User: The target is a DUF4333 domain-containing protein from Sphingomonadales: MAALIGCSGGIASATCEDVAARAVEIAASEPIQIRSTADPREIARTPADLRCTASAVLSDERATTLYLRAYDDNGSLMVAYQEHPFD

The starting binder is a nanobody, numbered sequentially along its chain: QVQLQESGGGLVQAGGSLRLSCAASGRIPSNYYEGWFRQAPGKEREFVAAISISGGSTNYADSVKGRFTISRDNAKNTVYLQMNSLKPEDTAVYYCAAFEPGSGRNPSYYWGQGTQVTVSS

Predicted starting complex, target first:
């Protein structure tokens, strides 16, 4: 379960910096971790959904672009990430 | 679509060795990893080992480091898990997977059917 990013006001107050930092925390328990992120950028925002990109170096030193998303799931602010855009 | 087929499971005494194989049909995207997960009865599926498609990097769960080795034969499109110094706690169904990095809701996982490994004391 993705933990809440620590912003009062939910999506409206969340930043892509917060979302990227949270993704690093989430990835710590995944088979492939995120060693670092850089240059988080907002690509879309609605009251229910924040979408970002960031440059990342993975735990095996591969550089990639991550697509990141913060969203509300039944009152919980969730973060997800992947290597391709969210639908 | 990618299809994965495991083989090499079986019954082995504690301290013994087995080698699992996972043959893939189709092309796995270059940003994917291949790996092994396992699930014992009544427990959640857990990560065991992963290797990048290039074969340049590997990652292991702490419980298997030093005993298990993952490798890849690119010509055969096949991943291997060499399991040495097996313990009864290694008893599980072992699943081959192909996946890209992402949160646990990422639909990009491909799974094999599983192969049983049983380690007797």
């Amino acid at each position: 379960m993705a933990a809440l990013i620590g912003c009062s006001g939910g999506i409206a107050s969340a930043t892509c910096e917060d979302v990227a930092a949270r993704a690093v925390e989430i990835a710590a328990s995944e088979p492939i971790q995120i060693r670092s992120t850089a240059d988080p950028r907002e690509i879309a925002r609605t009251p229910a959904d924040l979408r970002c990109t960031a440059s990342a170096v993975l735990s095996d030193e591969r550089a990639t672009t991550l697509y990141l998303r913060a969203y509300d799931d039944n009152g919980s602010l969730m973060v997800a990430y992947q290597e391709h855009p969210f639908d | 679509q990618v299809q994965l087929q495991e083989s090499g499971g079986g019954l082995v005494q504690a301290g013994g060795s087995l080698r699992l194989s996972c043959a893939a049909s189709g092309r796995i995207p270059s940003n994917y990893y291949e790996g092994w997960f396992r699930q014992a009865p009544g427990k959640e599926r857990e990560f065991v080992a992963a290797i990048s498609i290039s074969g340049g990097s590997t990652n292991y769960a702490d419980s298997v480091k030093g005993r298990f080795t993952i490798s890849r034969d690119n010509a055969k499109n096949t991943v291997y898990l060499q399991m040495n110094s097996l313990k009864p706690e290694d008893t599980a169904v072992y699943y081959c997977a192909a996946f890209e990095p992402g949160s646990g809701r990422n639909p990009s996982y491909y799974w094999g059917q599983g192969t049983q490994v049983t380690v007797s004391s």

Where do they meet?

Expert: The binder's F37, F47 and F99 gather around P31 in a target loop. Binder Y33 lies against target I32 and hydrogen bonds to D60 and R62, with binder N31 and S57 adding polar contacts nearby. In CDR3, P101 rests on target I32, L58 and E83, while S103 pairs its backbone with a target strand at Y81. All structures and binding effects here are computed, and none has been tested experimentally.

User: Does S103L in the binder improve recognition of the target?

Expert: No, predicted recognition worsens sharply. Serine sits against target Y81 and bonds to its backbone, whereas the leucine variant has no reliable placement. There is probably too little room for the larger side chain.

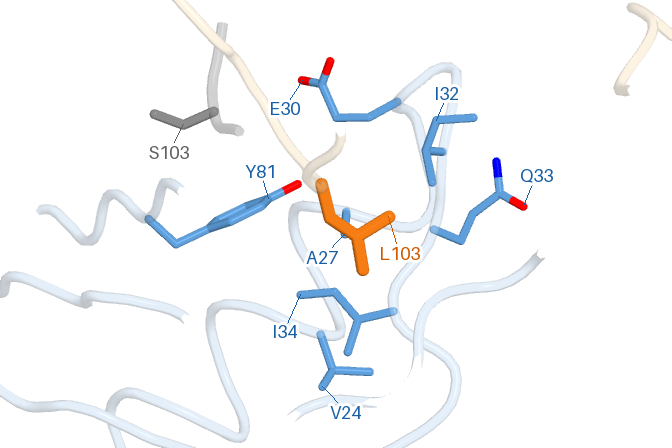
S103L overlaid on the earlier pose near target E30, I32 and Y81, with the old side chain gray, the new one orange and target residues blue. The close-ups each come from a single predicted structure, whose polar contacts are dashed; only those that persist from model to model count as bonds in the text.

User: Does R105P weaken or strengthen the association?

Expert: It strengthens it in the model. The CDR3 arginine has no consistent partner, while proline grazes target Y71 and A80. With so little contact, the benefit may come from stiffening the loop. R105P enters the working design.

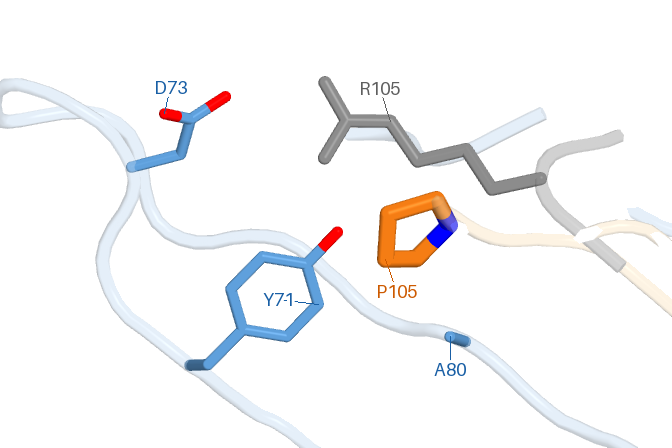
R105P with target Y71, D73 and A80.

User: Should S54G be considered a gain-of-binding change?

Expert: No, predicted binding is about neutral. Neither residue at this CDR2 position keeps contact with the target, and S54 stays.

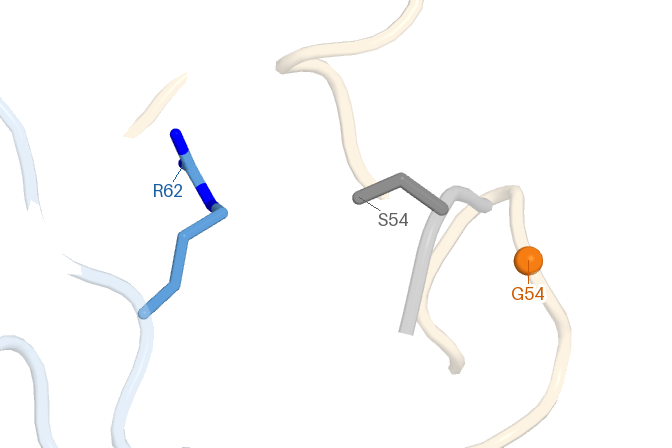
S54G with target R62.

User: Would G102P compromise the binder's hold?

Expert: Yes, the hold is expected to loosen. Glycine only brushes the target, while proline presses against its L58, L66, Y81 and E83. However, the binder shifts. Its G104 gains a backbone bond to target Y81 and its P105 meets A80, but its N31 loses hydrogen bonds to R62 and E83, and its P101 leaves L58. The new packing apparently cannot repay those losses.

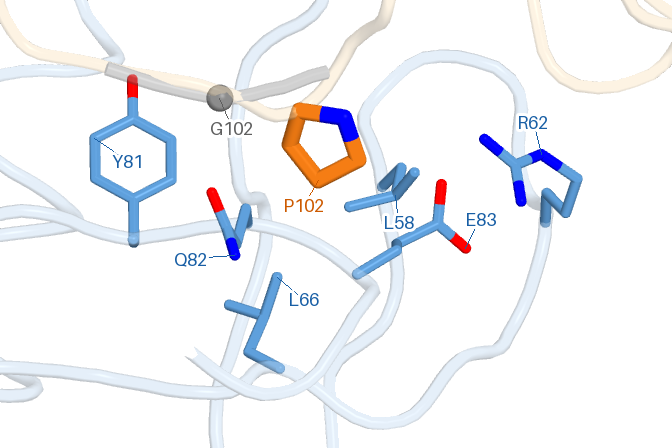
G102P with target L58, L66, Y81 and E83.

User: Does Y109D confer better recognition?

Expert: No, computed recognition worsens. The CDR3 tyrosine lightly touches target P31, and aspartate finds no lasting partner. Binder F99 gains packing on target I32, while binder S57 loses its packing on D60. Added negative charge may be unwelcome at this acidic site.

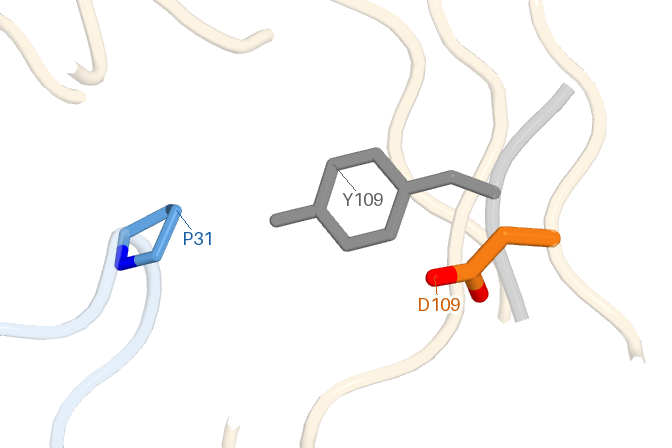
Y109D with target P31.

User: Is the association weaker or stronger with S103G?

Expert: Stronger, by prediction. Glycine gives up serine's packing on target Y81 but preserves the backbone bond. Binder E100 now lies against target E83 and bonds to its backbone, despite their like charges. Together with the leucine result, this suggests that a minimal residue lets CDR3 settle against the strand. S103G joins R105P in the working design.

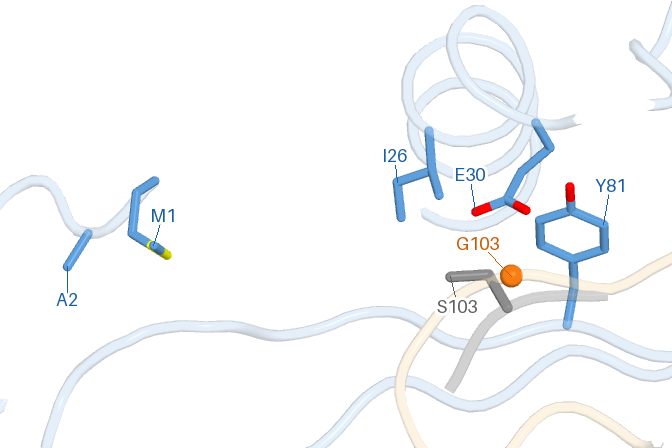
S103G with target I26, E30 and Y81.

User: Does G102T count as a gain in binding?

Expert: No, it brings a large predicted loss. In the working design, the G102 backbone hydrogen bonds to target Y81; with threonine, no dependable complex emerges. Branching so near the backbone may disturb the loop's shape.

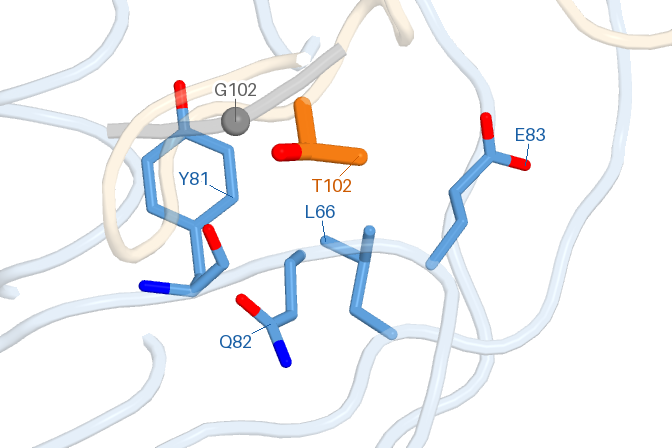
G102T overlaid on the earlier pose, with target L66, Y81, Q82 and E83.

User: Is S52W likely to loosen the hold?

Expert: Yes, the modelled hold weakens. The CDR2 serine just reaches target D60, whereas tryptophan lies on R62. Binder N59 gains packing on target I32 but loses its bond to the P31 backbone, and binder E100 loses its packing and backbone bond with E83. The bulky ring seems to gain local contact at the expense of other parts of the interface.

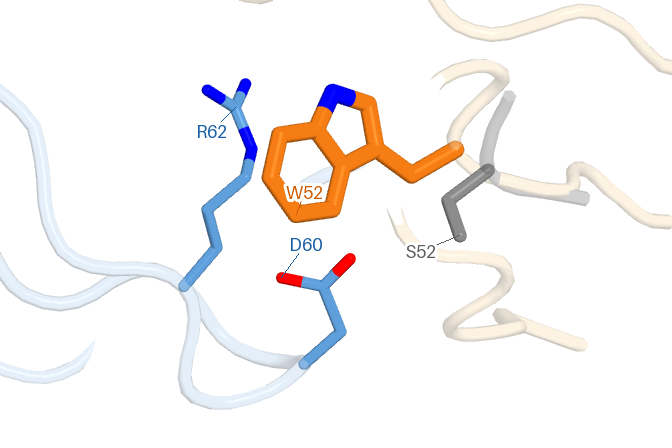
S52W with target D60 and R62.

User: Does P101L improve recognition?

Expert: No, predicted recognition is essentially unaffected. Leucine covers the same target residues as proline: I32, L58 and E83. Binder N59 picks up contacts with target I32 and S59, while binder N31 loses its bonds to R62 and E83, and binder E100 its bond to E83. These may roughly cancel, and P101 stays.

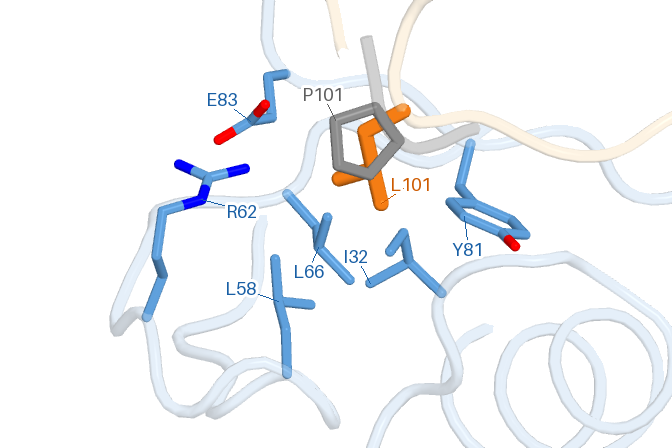
P101L with target I32, L58 and E83.

User: Does F99W weaken or strengthen the association?

Expert: It greatly weakens it in the model. Phenylalanine belongs to the aromatic cluster around target P31, and the tryptophan variant cannot be placed with confidence. The larger ring probably overfills that space.

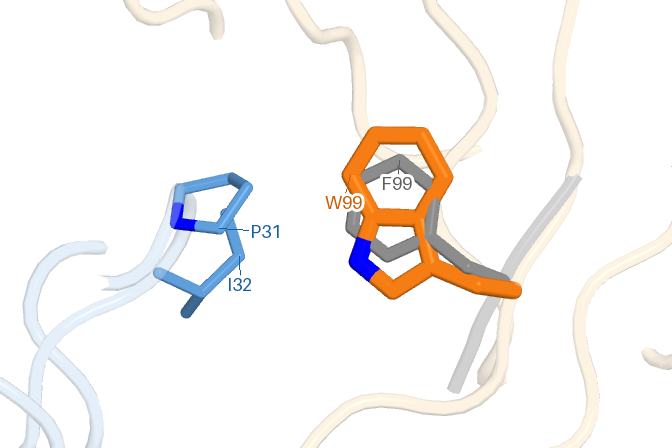
F99W overlaid on the earlier pose, with target P31 and I32.

User: Should Y33F be considered a gain-of-binding variant?

Expert: No, predicted binding falls steeply. The CDR1 tyrosine rests on target I32 and D60 and hydrogen bonds to D60. Phenylalanine lacks only the hydroxyl, yet the binder's position becomes uncertain, which points to that bond as an anchor.

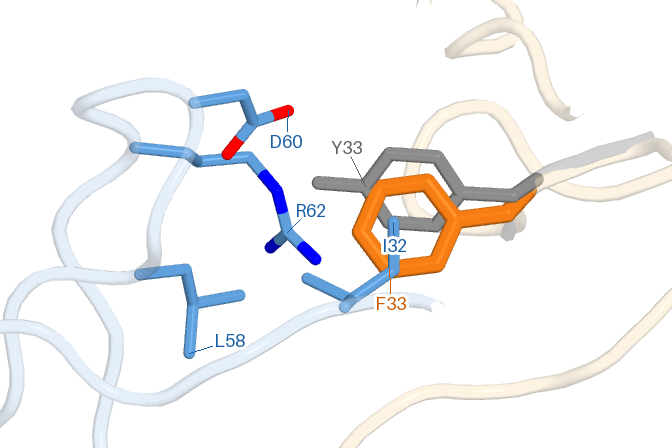
Y33F overlaid on the earlier pose, with target I32, L58, D60 and R62.

User: Would Y33I compromise the hold?

Expert: Yes, severely, according to the prediction. Isoleucine offers neither the ring that lies on target I32 nor the hydroxyl for D60, and no convincing arrangement results. Hydrophobicity alone appears insufficient here.

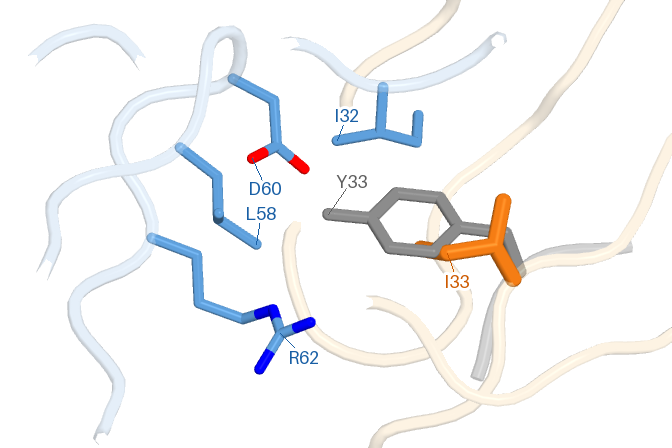
Y33I overlaid on the earlier pose, with target I32, L58, D60 and R62.

User: Is the target better recognized with S57G?

Expert: No, computed recognition stays about level. Serine's hydrogen bond and packing with target D60 dwindle to a light touch. Binder N59 may compensate by meeting target I32 and bonding to target S59. The working design keeps S57, though its bond to D60 looks more dispensable than that of Y33.

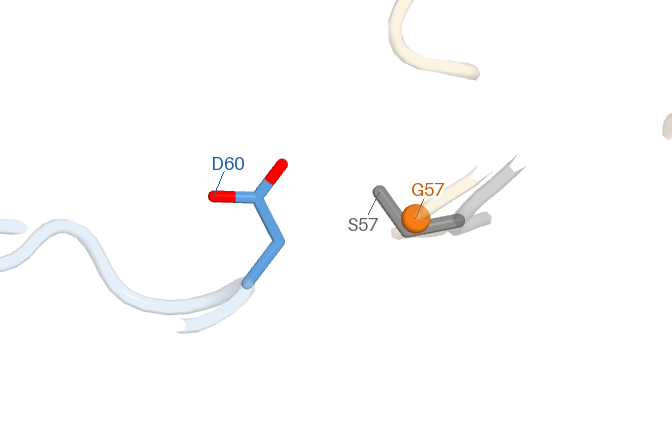
S57G with target D60.

User: Does G102Q make the association weaker or stronger?

Expert: It is predicted to make it stronger. Glutamine retains the backbone bond to target Y81 and adds packing against Q82, while binder P105 settles onto target M78. Unlike proline or threonine, glutamine is flexible and unbranched near the backbone, so it plausibly adds contact without distorting the loop. This step adds G102Q to the working design.

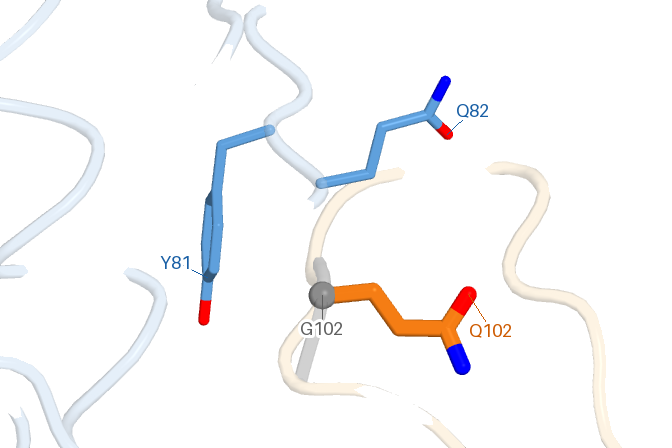
G102Q with target Y81 and Q82.

User: On this background, is P101L a gain-of-binding change?

Expert: No, it now loses binding in the model. Proline contacts target L58 and E83. Leucine also reaches I32 and Y81, but binder S57 loses its bond to target D60. That hardly explains the result, since S57G gives up the same bond without evident cost. A change that is neutral at one step can be harmful once a neighbor differs.

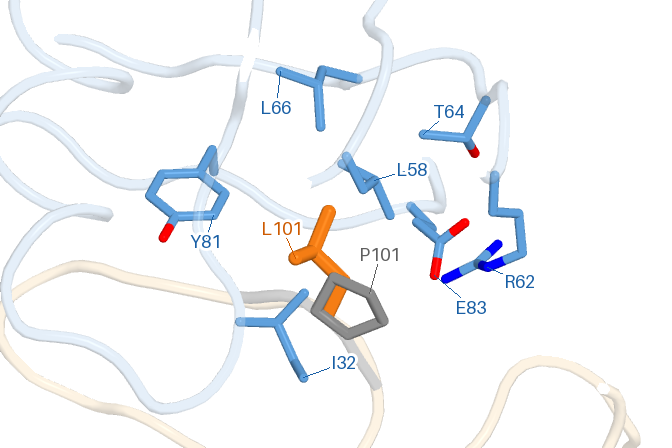
P101L with target I32, L58, Y81 and E83.

User: Would I53V loosen the hold?

Expert: Unlikely; the predicted hold is much the same. Neither side chain at this CDR2 position steadily engages the target, and I53 stays.

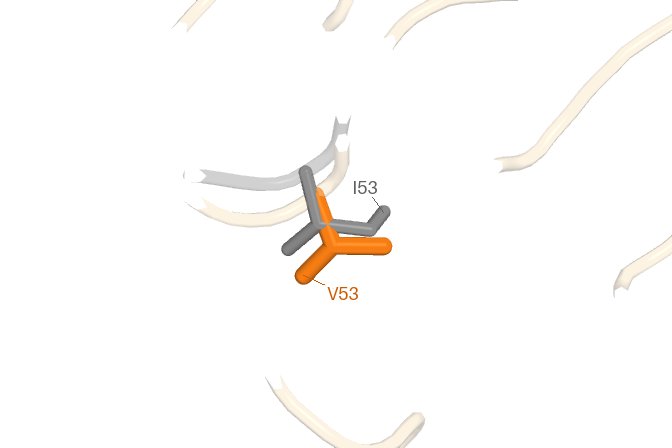
I53V, with no target residue near enough to draw.

User: Does P105L confer improved recognition?

Expert: No, modelled recognition is far poorer. Proline rests on target M78, while leucine leaves the binder without a well-defined position. Since proline outperforms both arginine and leucine, its compact ring and backbone constraint probably matter more than hydrophobicity.

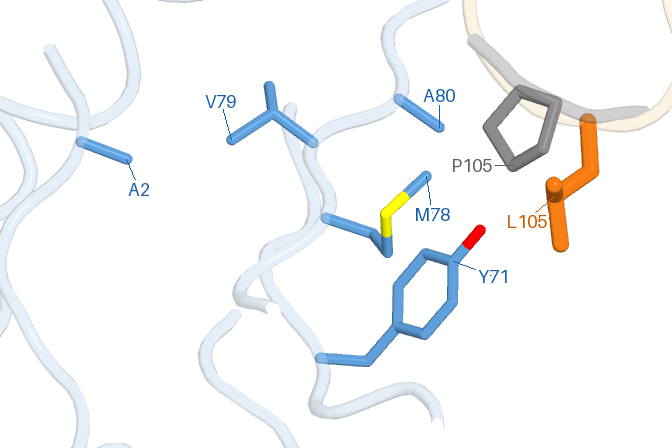
P105L overlaid on the earlier pose, with target Y71, M78 and A80.

User: Does E100N weaken or strengthen the association?

Expert: It weakens the predicted association greatly. Glutamate lies along target E83 and hydrogen bonds to its backbone and to H84. The shorter asparagine only skims both, although binder Y109 gains a bond to target E30. Glutamate's reach and bonding apparently outweigh any repulsion from E83.

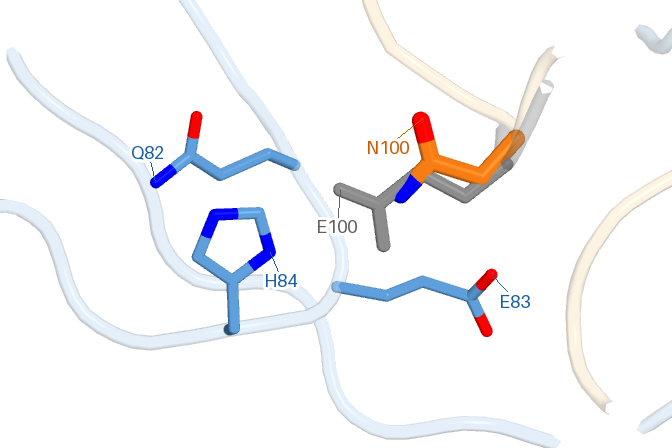
E100N with target Q82, E83 and H84.

User: Which design comes out best?

Expert: G102Q/S103G/R105P, which is predicted to bind far better than the starting nanobody: QVQLQESGGGLVQAGGSLRLSCAASGRIPSNYYEGWFRQAPGKEREFVAAISISGGSTNYADSVKGRFTISRDNAKNTVYLQMNSLKPEDTAVYYCAAFEPQGGPNPSYYWGQGTQVTVSS

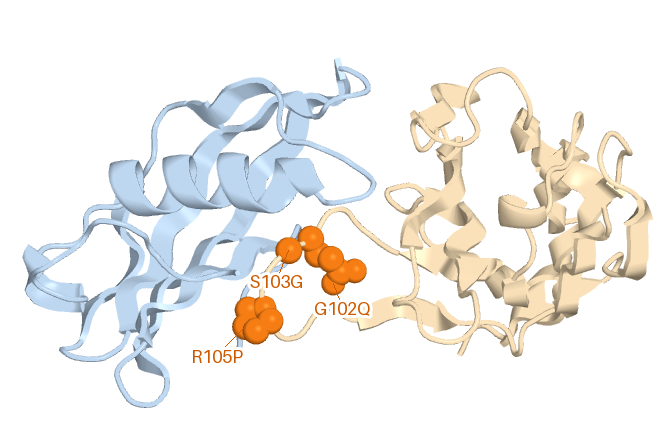
The final complex, with the target pale blue, the binder pale orange and the side chains changed by G102Q/S103G/R105P as orange spheres.

User: What does this target want from a binder?

Expert: The predictions favor an aromatic cradle for target P31, formed by binder F37, F47 and F99, although only F99 is probed by a change. They also favor tyrosine at binder position 33, with its ring on target I32 and its hydroxyl bonded to D60.

In CDR3, they favor glutamate at 100 to reach target E83 and H84, proline at 101 against L58, glutamine at 102 against Q82, glycine at 103 for backbone pairing with Y81, and proline at 105 beside M78. Trimming binder positions 53, 54 or 57 makes little computed difference.

They disfavor extra bulk at binder positions 52, 99 and 103, proline or threonine at 102, leucine at 105, aspartate at 109, and removing the hydrogen bonds of Y33 or E100. Added packing appears to help when the existing hydrogen bonds survive it.